Fitting an antibody to a mixed surface on profilin

How can one antibody suit a surface where greasy side chains sit among charges of both signs and exposed backbone? That is the problem posed by this site on profilin from Dictyosteliales, which spans strands, loops and helices. Every structure and binding outcome here is a computed prediction rather than a measurement.

Target: MIERKDKFYKEFLENNLFYATIILNLNGASIAYNKSPQMGEADQIIKGFKNIKKWNTIQLMGEQYNIYIRENNRVYGQNEKHGCIVVKTKKAYIIGVYIKKLELLPRVSYMEKFCKTYEEEDIIKADEKEKFVF

Starting antibody Fv: VH: QVQLVQSGAEVKKPGASVKVSCKASGYTSPLAVIHWVRQAPGQGLEWMGETFLYSDVETYNEKFKGKATMTRDTSTSTAYMELSSLRSEDTAVYYCTIPDLKRGGLRYWGQGTLVTVSS VL: DIVMTQTPLSLSVTPGQPASISCRSSQSLLVSDGDSYLEWYLQKPGQSPKLLIYKASNRASGVPDRFSGSGSGTDFTLKISRVEAEDVGVYYCFQVLQSPLTFGQGTKLEIK

Predicted structure:
């Protein structure tokens, strides 16, 4: 399992808003995490986003979550102990799990900022490669 | 523009129940969350719980479990709070409020609903 | 539960003079993004509460700049640089980090 150690991922993996954080590429391979996903969980996430309207439960780290809000490219789930936010970006699935008694809105705000920055970083690096290929 | 309009004042006898409504308009997020806050006469504010307008998810302050039931009508963007087995200490103003998702904070407040419980 | 403690509970201020209200939380409200999830509200007589400050130091839209919030973690302060007659009411701090969400006891501000 390869874990990225640059400052950008470190902030996501070590924040105190989430008890667990996971980044998967769009093929389901783990890019970074502070708690390991279990076998089959990435494939279910990929399949779930292909038919988001019929996606009712999600498993993360062996725990089941009931999906209660579905938006375009993100889902919100909960069980008795935890809540989760799962976002599909252009290049990755960004996953945060938090202790349920913690409020949702700070976590939503953080995830929106992180995902926006994540996509901008990838755009900058892609432009640098294309520029360099001149 | 976001507005929250609550149902009118209620006078109830002990043992009865009451259902307070809160209609939201101008709020278009699926993450719309209505909070309920009570204020007994001459006292401070007390958070009772929260409910999503467009999902069957609610969180109660444990103090009010069994007393309060929060529901919703998604088609009318209306949240409800029912108080059961009313007692005199349930006399209070009940506010609904909804956060500003971009900036944070409970920015939009209903006008409050006075519930008076007396024999 | 996170307990929010305000001091003083009552304040009498001559118009034009400053006022300061303290709020202390029993647990840190600081998040790793650098924000503290603490809000300040004013409830004027006969009105619904009104948001003044969010994330400890950000003024809500329409709030005069004589109001300022400061602090981080567990210790927070609301300051009014020059109190006006319209500032009369009860001020509440409120934590939005952890359920159950909790208010301070309130600080009643009166004009001398």
């Amino acid at each position: 399992m390869i874990e990225r150690k640059d400052k950008f991922y470190k902030e996501f993996l070590e924040n105190n808003l989430f008890y667990a954080t996971i980044i998967l590429n769009l093929n389901g391979a783990s890019i970074a995490y502070n708690k390991s996903p279990q076998m089959g969980e990435a494939d279910q996430i990929i399949k779930g986003f292909k038919n988001i309207k019929k996606w009712n439960t999600i498993q993360l780290m062996g725990e089941q979550y009931n999906i209660y809000i579905r938006e375009n490219n993100r889902v919100y789930g909960q069980n008795e102990k935890h809540g989760c936010i799962v976002v599909k970006t252009k290049k990755a699935y960004i996953i945060g799990v938090y202790i349920k008694k913690l409020e949702l809105l700070p976590r939503v705000s953080y995830m929106e900022k992180f995902c926006k920055t994540y996509e901008e970083e990838d755009i900058i690096k892609a432009d640098e490669k294309e520029k360099f290929v001149f | 523009q976001v507005q929250l309009v609550q149902s009118g004042a209620e006078v109830k006898k002990p043992g009865a129940s009451v259902k307070v409504s809160c209609k939201a308009s101008g709020y278009t997020s699926p993450l719309a969350v209505i909070h309920w806050v009570r204020q007994a006469p001459g006292q401070g504010l007390e958070w009772m719980g929260e409910t999503f307008l467009y999902s069957d998810v609610e969180t109660y302050n444990e103090k009010f479990k069994g007393k309060a039931t929060m529901t919703r009508d998604t088609s009318t963007s209306t949240a409800y709070m029912e108080l059961s087995s009313l007692r005199s200490e349930d006399t209070a103003v009940y506010y609904c409020t909804i956060p500003d998702l971009k900036r944070g904070g409970l920015r939009y407040w209903g006008q409050g609903t006075l519930v008076t419980v007396s024999s | 539960d996170i307990v929010m403690t305000q001091t003083p509970l009552s304040l009498s201020v001559t118009p034009g003079q400053p006022a300061s209200i303290s709020c202390r939380s029993s647990q840190s409200l600081l998040v790793s993004d650098g924000d503290s999830y603490l809000e300040w509200y004013l409830q004027k007589p006969g009105q619904s509460p009104k948001l003044l400050i969010y994330k400890a130091s950000n003024r809500a839209s329409g709030v005069p700049d004589r109001f300022s919030g400061s602090g981080s973690g567990t210790d927070f302060t609301l300051k009014i640089s020059r109190v006006e007659a319209e500032d009369v009411g009860v001020y509440y701090c409120f934590q939005v980090l952890q359920s159950p969400l909790t208010f301070g006891q309130g600080t009643k501000l009166e004009i001398k």

Numbering runs sequentially along each chain, not by an antibody convention. Antibody residues are marked heavy-chain or light-chain. Each trial mutates the working design, the best so far, and is judged against it.

Trial 1. Q: How does binding shift, if at all, with heavy-chain L31V? A: It is predicted to drop sharply. Heavy-chain Leu31 in CDR-H1 rests against the target's Ile69, Tyr76 and Val108. Valine keeps the first two but misses Val108, suggesting that this hydrophobic patch needs leucine's reach.

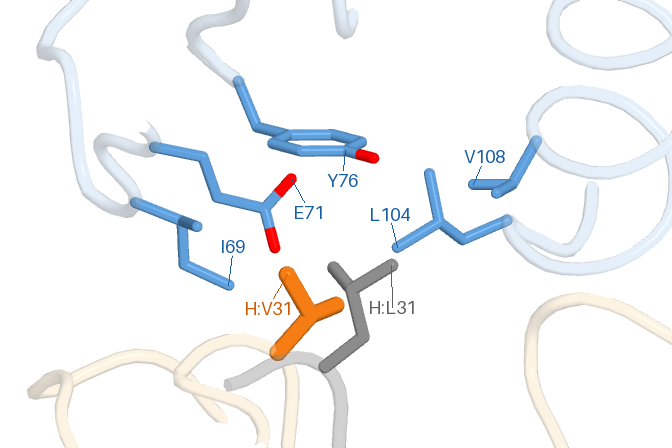
Heavy-chain L31V near target Ile69, Tyr76 and Val108, with the old side chain gray, the new one orange and target residues blue. Dashes in these pictures mark polar contacts in a single prediction; the discussion ignores those that don't recur across predictions.

Trial 2. Q: Is heavy-chain V57Q likely to harm binding? A: Yes, it is predicted to be harmful. Heavy-chain Val57 in CDR-H2 packs against the target's Tyr68 and Gln78. Glutamine still touches Tyr68 but trades the Gln78 packing for a hydrogen bond, which may not repay the cost of stripping water from a polar group.

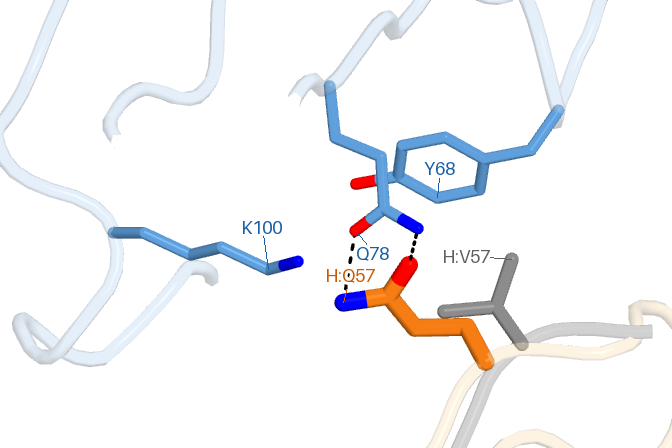
Heavy-chain V57Q beside target Tyr68 and Gln78.

Trial 3. Q: Keep, cut or indifferent on heavy-chain F52N + light-chain D35L? A: Cut; predicted binding worsens greatly. Heavy-chain Phe52 in CDR-H2 covers the target's Tyr68, Ile69 and Leu104, while light-chain Asp35 in CDR-L1 has no stable contact. The variant cannot be placed confidently on the target. Losing the aromatic ring is the likelier cause, though neither mutation is tested alone.

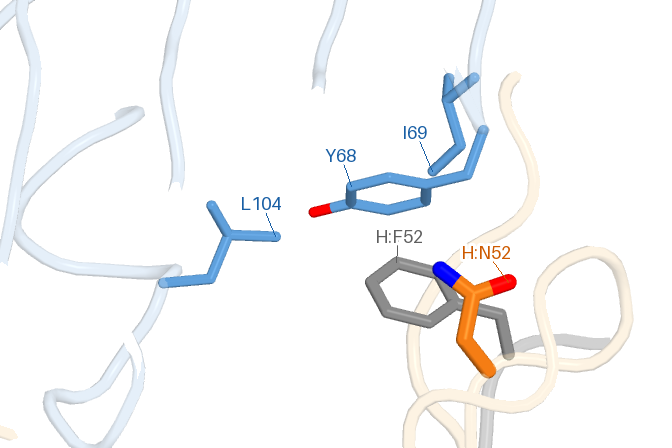
Heavy-chain F52N with target Tyr68, Ile69 and Leu104.

Trial 4. Q: What would you anticipate from heavy-chain E50I? A: A steep decline in predicted binding. Heavy-chain Glu50 in CDR-H2 lies near the target's Glu103, so removing its charge might seem helpful. Yet isoleucine leaves no reliable model of the complex, a result the contacts do not explain.

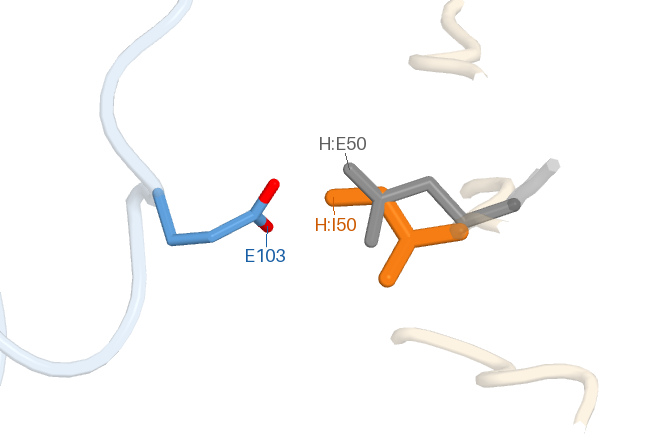
Heavy-chain E50I near target Glu103.

Trial 5. Q: Does light-chain Y37W gain or lose affinity? A: It gains predicted affinity. Light-chain Tyr37 in CDR-L1 touches only the target's Pro106, whereas tryptophan spans Leu105, Pro106 and Ser109. Light-chain Asp35 also gains a salt bridge to target Lys113, and light-chain Leu97 reaches Pro106. The broader ring seems to suit this helix well enough to outweigh lost heavy-chain contacts with target Leu105 and Val108. Y37W joins the working design.

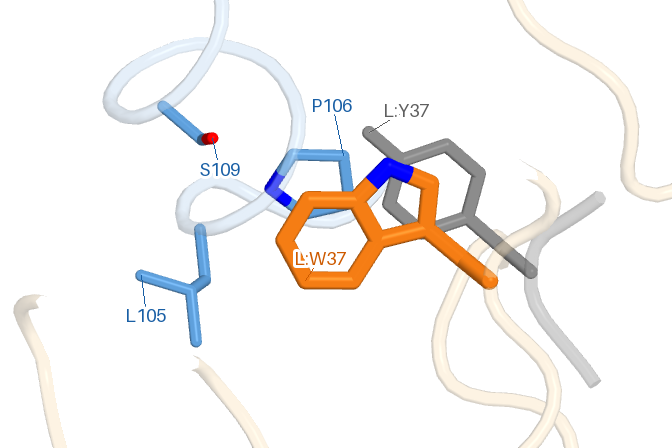
Light-chain Y37W against target Leu105, Pro106 and Ser109.

Trial 6. Q: Which way, if any, does heavy-chain S55V move binding? A: Predicted binding hardly moves. Heavy-chain Ser55 in CDR-H2 touches the target's Tyr68 and hydrogen-bonds to its backbone. Valine leans on target Ile69 instead, while heavy-chain Leu31 loses that residue and heavy-chain Val57 loses target Gln78. The hydrogen bond appears replaceable, but serine stays.

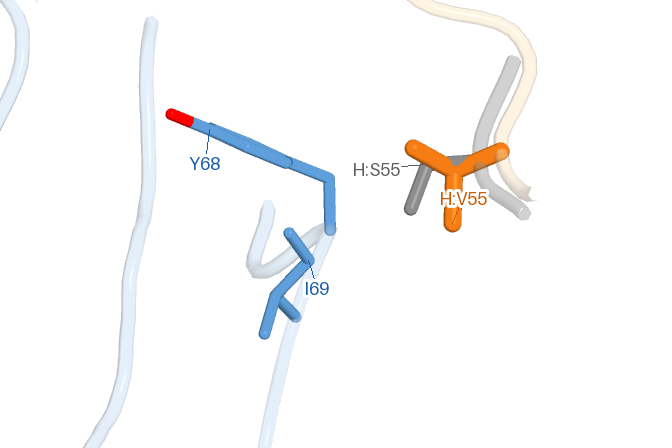
Heavy-chain S55V beside target Tyr68 and Ile69.

Trial 7. Q: Is light-chain D33L + L97V likely to hurt binding? A: Yes, a loss is predicted. At light-chain 33 in CDR-L1, leucine keeps contact with the target's Tyr110 but replaces aspartate's salt bridge to Lys113 with simple packing. At light-chain 97 in CDR-L3, valine retains the backbone bond to target Glu103 but loses Pro106 and a hydrogen bond to Arg107. Either change could be responsible.

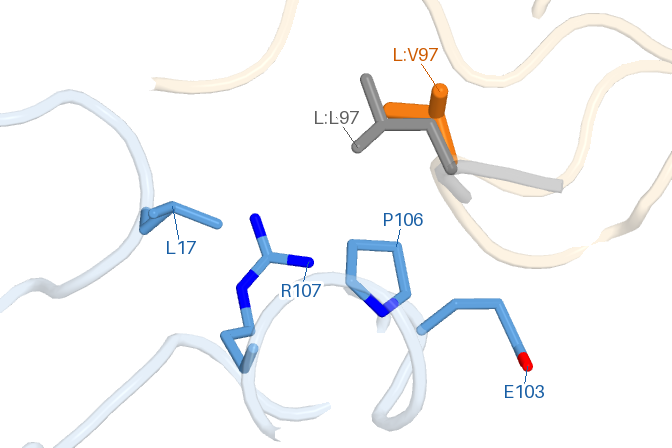
Light-chain L97V with target Glu103, Pro106 and Arg107.

Trial 8. Q: What is the call on heavy-chain L31V + H35I? A: Cut; modelled binding is far weaker. Heavy-chain Leu31 now touches the target's Ile69 and Tyr76, and valine holds only Ile69. Heavy-chain His35, also in CDR-H1, grazes target Glu103, while isoleucine makes no lasting contact. Short reach at 31 fits trial 1, although H35I may add to the damage.

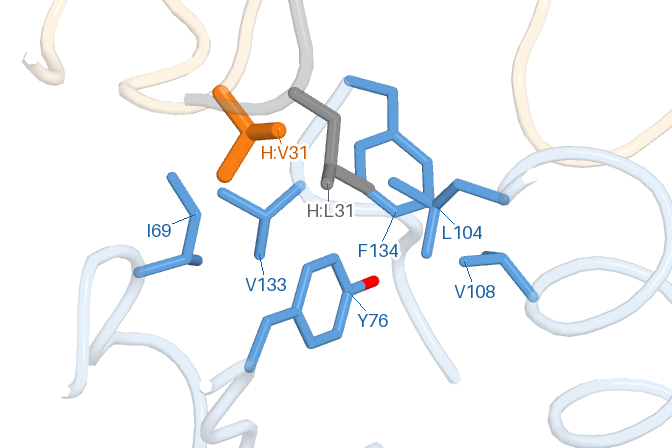
Heavy-chain L31V with target Ile69, Tyr76, Leu104 and Val108.

Trial 9. Q: If you tried light-chain D35E, what would you expect? A: Essentially no change in predicted binding. Aspartate and glutamate both form a salt bridge with the target's Lys113, whose flexible side chain can presumably accommodate either length. Aspartate stays.

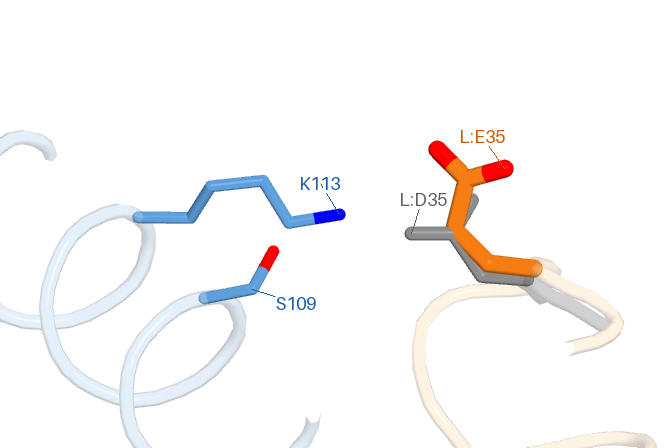
Light-chain D35E near target Ser109 and Lys113.

Trial 10. Q: Is affinity gained or lost with heavy-chain V57F + light-chain K55G? A: Much predicted affinity is lost. Heavy-chain Val57 sits against the target's Tyr68 and Gln78. Light-chain Lys55 in CDR-L2 hydrogen-bonds to target Ser109, despite the like charge of Lys113 nearby. The variant has no trustworthy docked position. Phenylalanine may crowd its site, or glycine may remove a useful bond; the pair cannot tell us which.

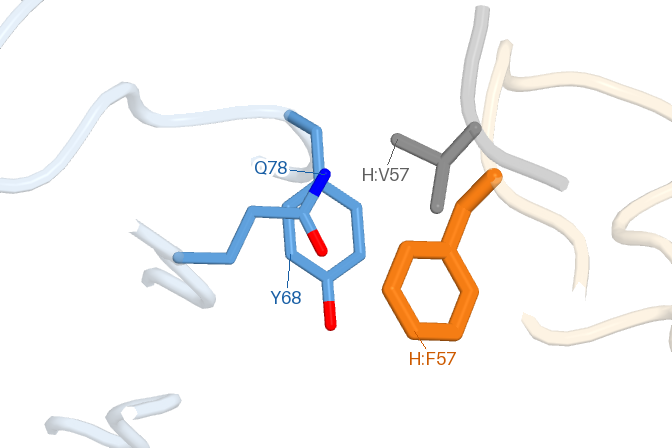
Heavy-chain V57F beside target Tyr68 and Gln78.

Trial 11. Q: How does binding respond to light-chain W37Y + Q98E? A: It shifts far downward in the prediction. At light-chain 98 in CDR-L3, glutamate keeps glutamine's packing on the target's Lys101 and Leu102 and adds a salt bridge to Lys101. But tyrosine at light-chain 37 gives up target Leu105 and Ser109, and light-chain Asp33 and Asp35 both lose their bridges to Lys113. Heavy-chain contacts with Leu105 and Val108 return. Undoing trial 5 probably accounts for part of the loss, leaving glutamate's own effect unknown.

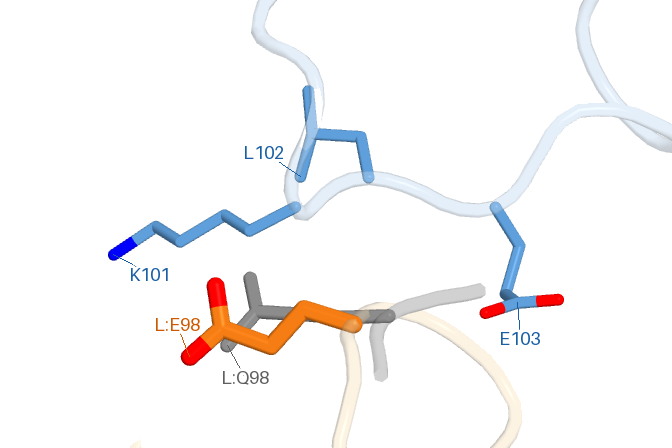
Light-chain Q98E with target Lys101, Leu102 and Glu103.

Trial 12. Q: Is heavy-chain S55A + light-chain V96N likely to harm binding? A: No, it is predicted to be beneficial. Alanine at heavy-chain 55 still touches the target's Tyr68, without serine's hydrogen bond. Asparagine at light-chain 96 in CDR-L3 only brushes target Glu103 and Pro106, as valine does. These contacts do not account for the gain, and neither mutation can take sole credit. Both enter the working design.

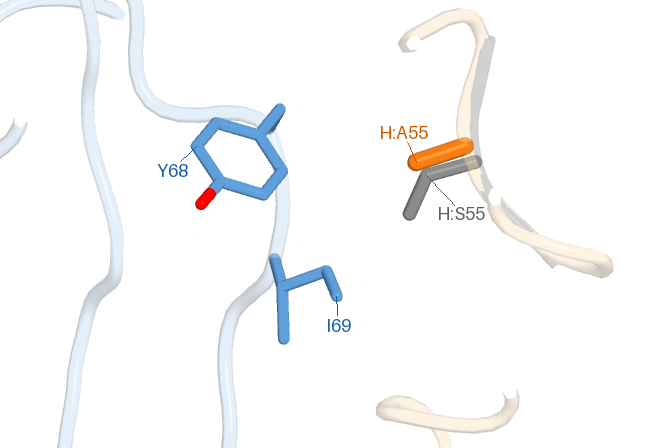
Heavy-chain S55A beside target Tyr68 and Ile69.

Trial 13. Q: Keep, cut or indifferent on light-chain V31S + S32F? A: Cut; predicted binding falls a long way. In CDR-L1, serine at light-chain 31 touches the target's Leu17 as valine does. Light-chain Ser32 rests on target Asn15 and hydrogen-bonds to both backbone and side chain of Asn16. Phenylalanine spreads onto target Glu11 and Glu14 but keeps only the bond from its own backbone. A greasy ring plausibly suits this polar spot poorly, though V31S may contribute.

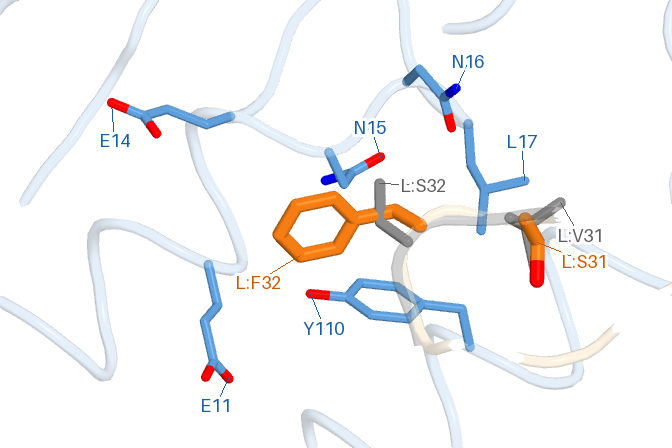
Light-chain V31S + S32F with target Glu11, Glu14, Asn15, Asn16 and Leu17.

Trial 14. Q: What outcome would you anticipate for heavy-chain V57L + L101I? A: About the same predicted binding. Leucine at heavy-chain 57 preserves the packing on the target's Tyr68 and Gln78. Isoleucine at heavy-chain 101 in CDR-H3 skims target Leu105, as leucine does. Similar chemistry seems to give a similar fit, and neither mutation is kept.

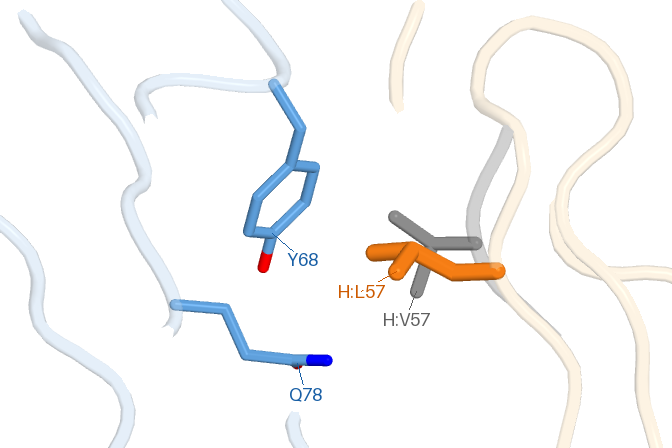
Heavy-chain V57L against target Tyr68 and Gln78.

Trial 15. Q: Does heavy-chain E50Y gain or lose affinity? A: It loses predicted affinity. Tyrosine replaces the like-charge pairing with packing and a hydrogen bond to the target's Glu103, while light-chain Gln98 loses target Lys101. Since isoleucine also fares badly here, glutamate may support the antibody's own loops in a way that target contacts do not reveal.

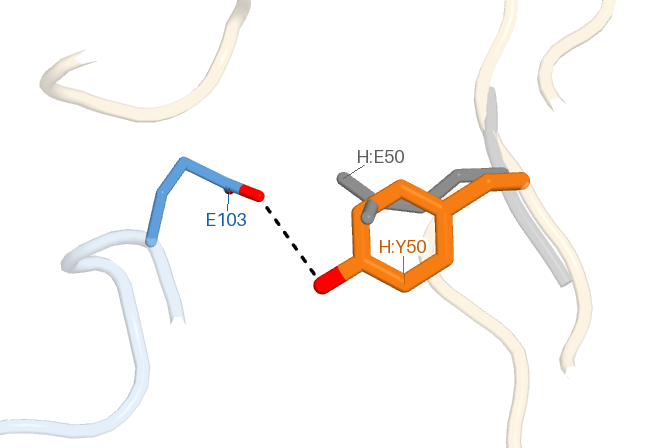
Heavy-chain E50Y near target Glu103.

Trial 16. Q: How does binding shift, if at all, with light-chain S32Q + Q98Y? A: It is predicted to shift downward. Glutamine at light-chain 32 bonds to the backbone of the target's Glu14 and Asn15 but gives up serine's bonds to Asn16. Tyrosine at light-chain 98 keeps target Leu102 and loses Lys101. Both losses may matter.

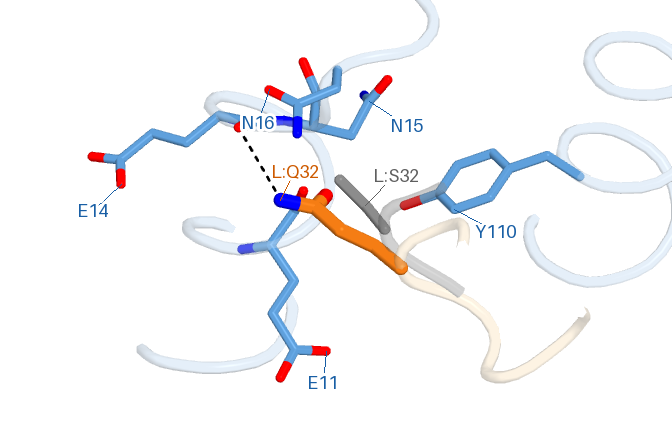
Light-chain S32Q with target Glu14, Asn15 and Asn16.

Trial 17. Q: Is heavy-chain A55I + light-chain S32N likely to hurt binding? A: Yes, severely, according to the prediction. The mutations replace two small residues, heavy-chain Ala55 against the target's Tyr68 and light-chain Ser32 against Asn15 and Asn16. No convincing complex emerges. Added bulk at either site could be the cause, although heavy-chain 55 tolerates valine in trial 6.

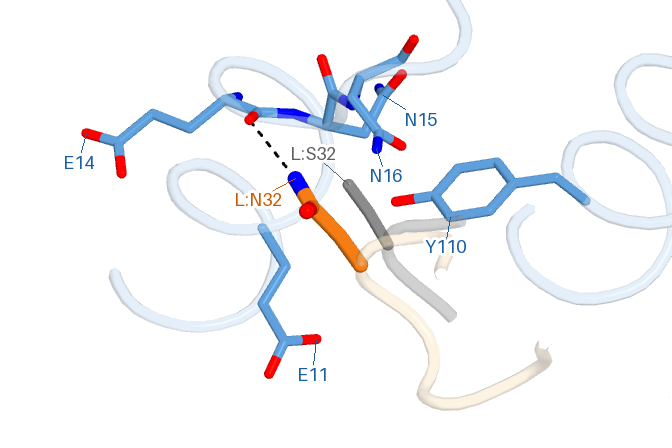
Light-chain S32N near target Glu14, Asn15 and Asn16.

The best design overall comes from trial 12 and carries heavy-chain S55A plus light-chain Y37W + V96N. It is predicted to bind far better than the start, with a confidently modelled interface.

Final design: VH: QVQLVQSGAEVKKPGASVKVSCKASGYTSPLAVIHWVRQAPGQGLEWMGETFLYADVETYNEKFKGKATMTRDTSTSTAYMELSSLRSEDTAVYYCTIPDLKRGGLRYWGQGTLVTVSS VL: DIVMTQTPLSLSVTPGQPASISCRSSQSLLVSDGDSWLEWYLQKPGQSPKLLIYKASNRASGVPDRFSGSGSGTDFTLKISRVEAEDVGVYYCFQNLQSPLTFGQGTKLEIK

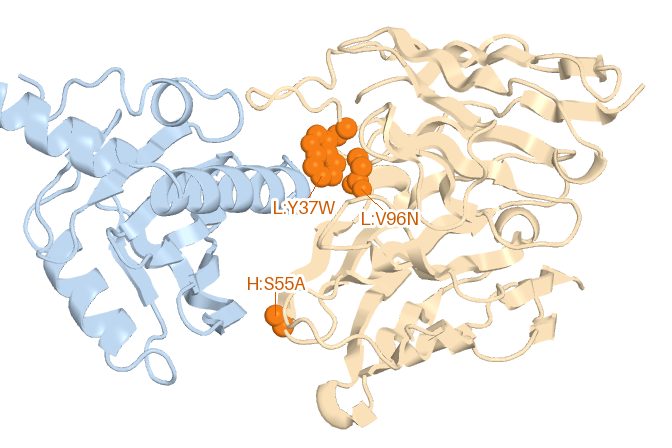
The final complex, with the target pale blue, the antibody pale orange and side chains that differ from the start as orange spheres.

What does this target want? On its strand residues Tyr68, Ile69 and Tyr76, the predictions favor hydrophobic cover: leucine at heavy-chain 31, probably phenylalanine at 52, and valine or leucine at 57, with a small residue at 55. On the helix bearing Leu105, Pro106 and Ser109, they favor tryptophan at light-chain 37, the only gain traced to a single mutation. Target Lys113 pairs with acids at light-chain 33 and 35, the latter of either length.

The target's loops are met largely by hydrogen bonds, from light-chain Ser32 to Asn16 and from the backbone of light-chain 97 and 99 to Glu103 and Lys101. Every variant enlarging light-chain 32 fares worse, though always with a second mutation. The predictions also argue against shortening heavy-chain Leu31, putting glutamine at heavy-chain 57, or replacing heavy-chain Glu50 merely because its charge looks misplaced.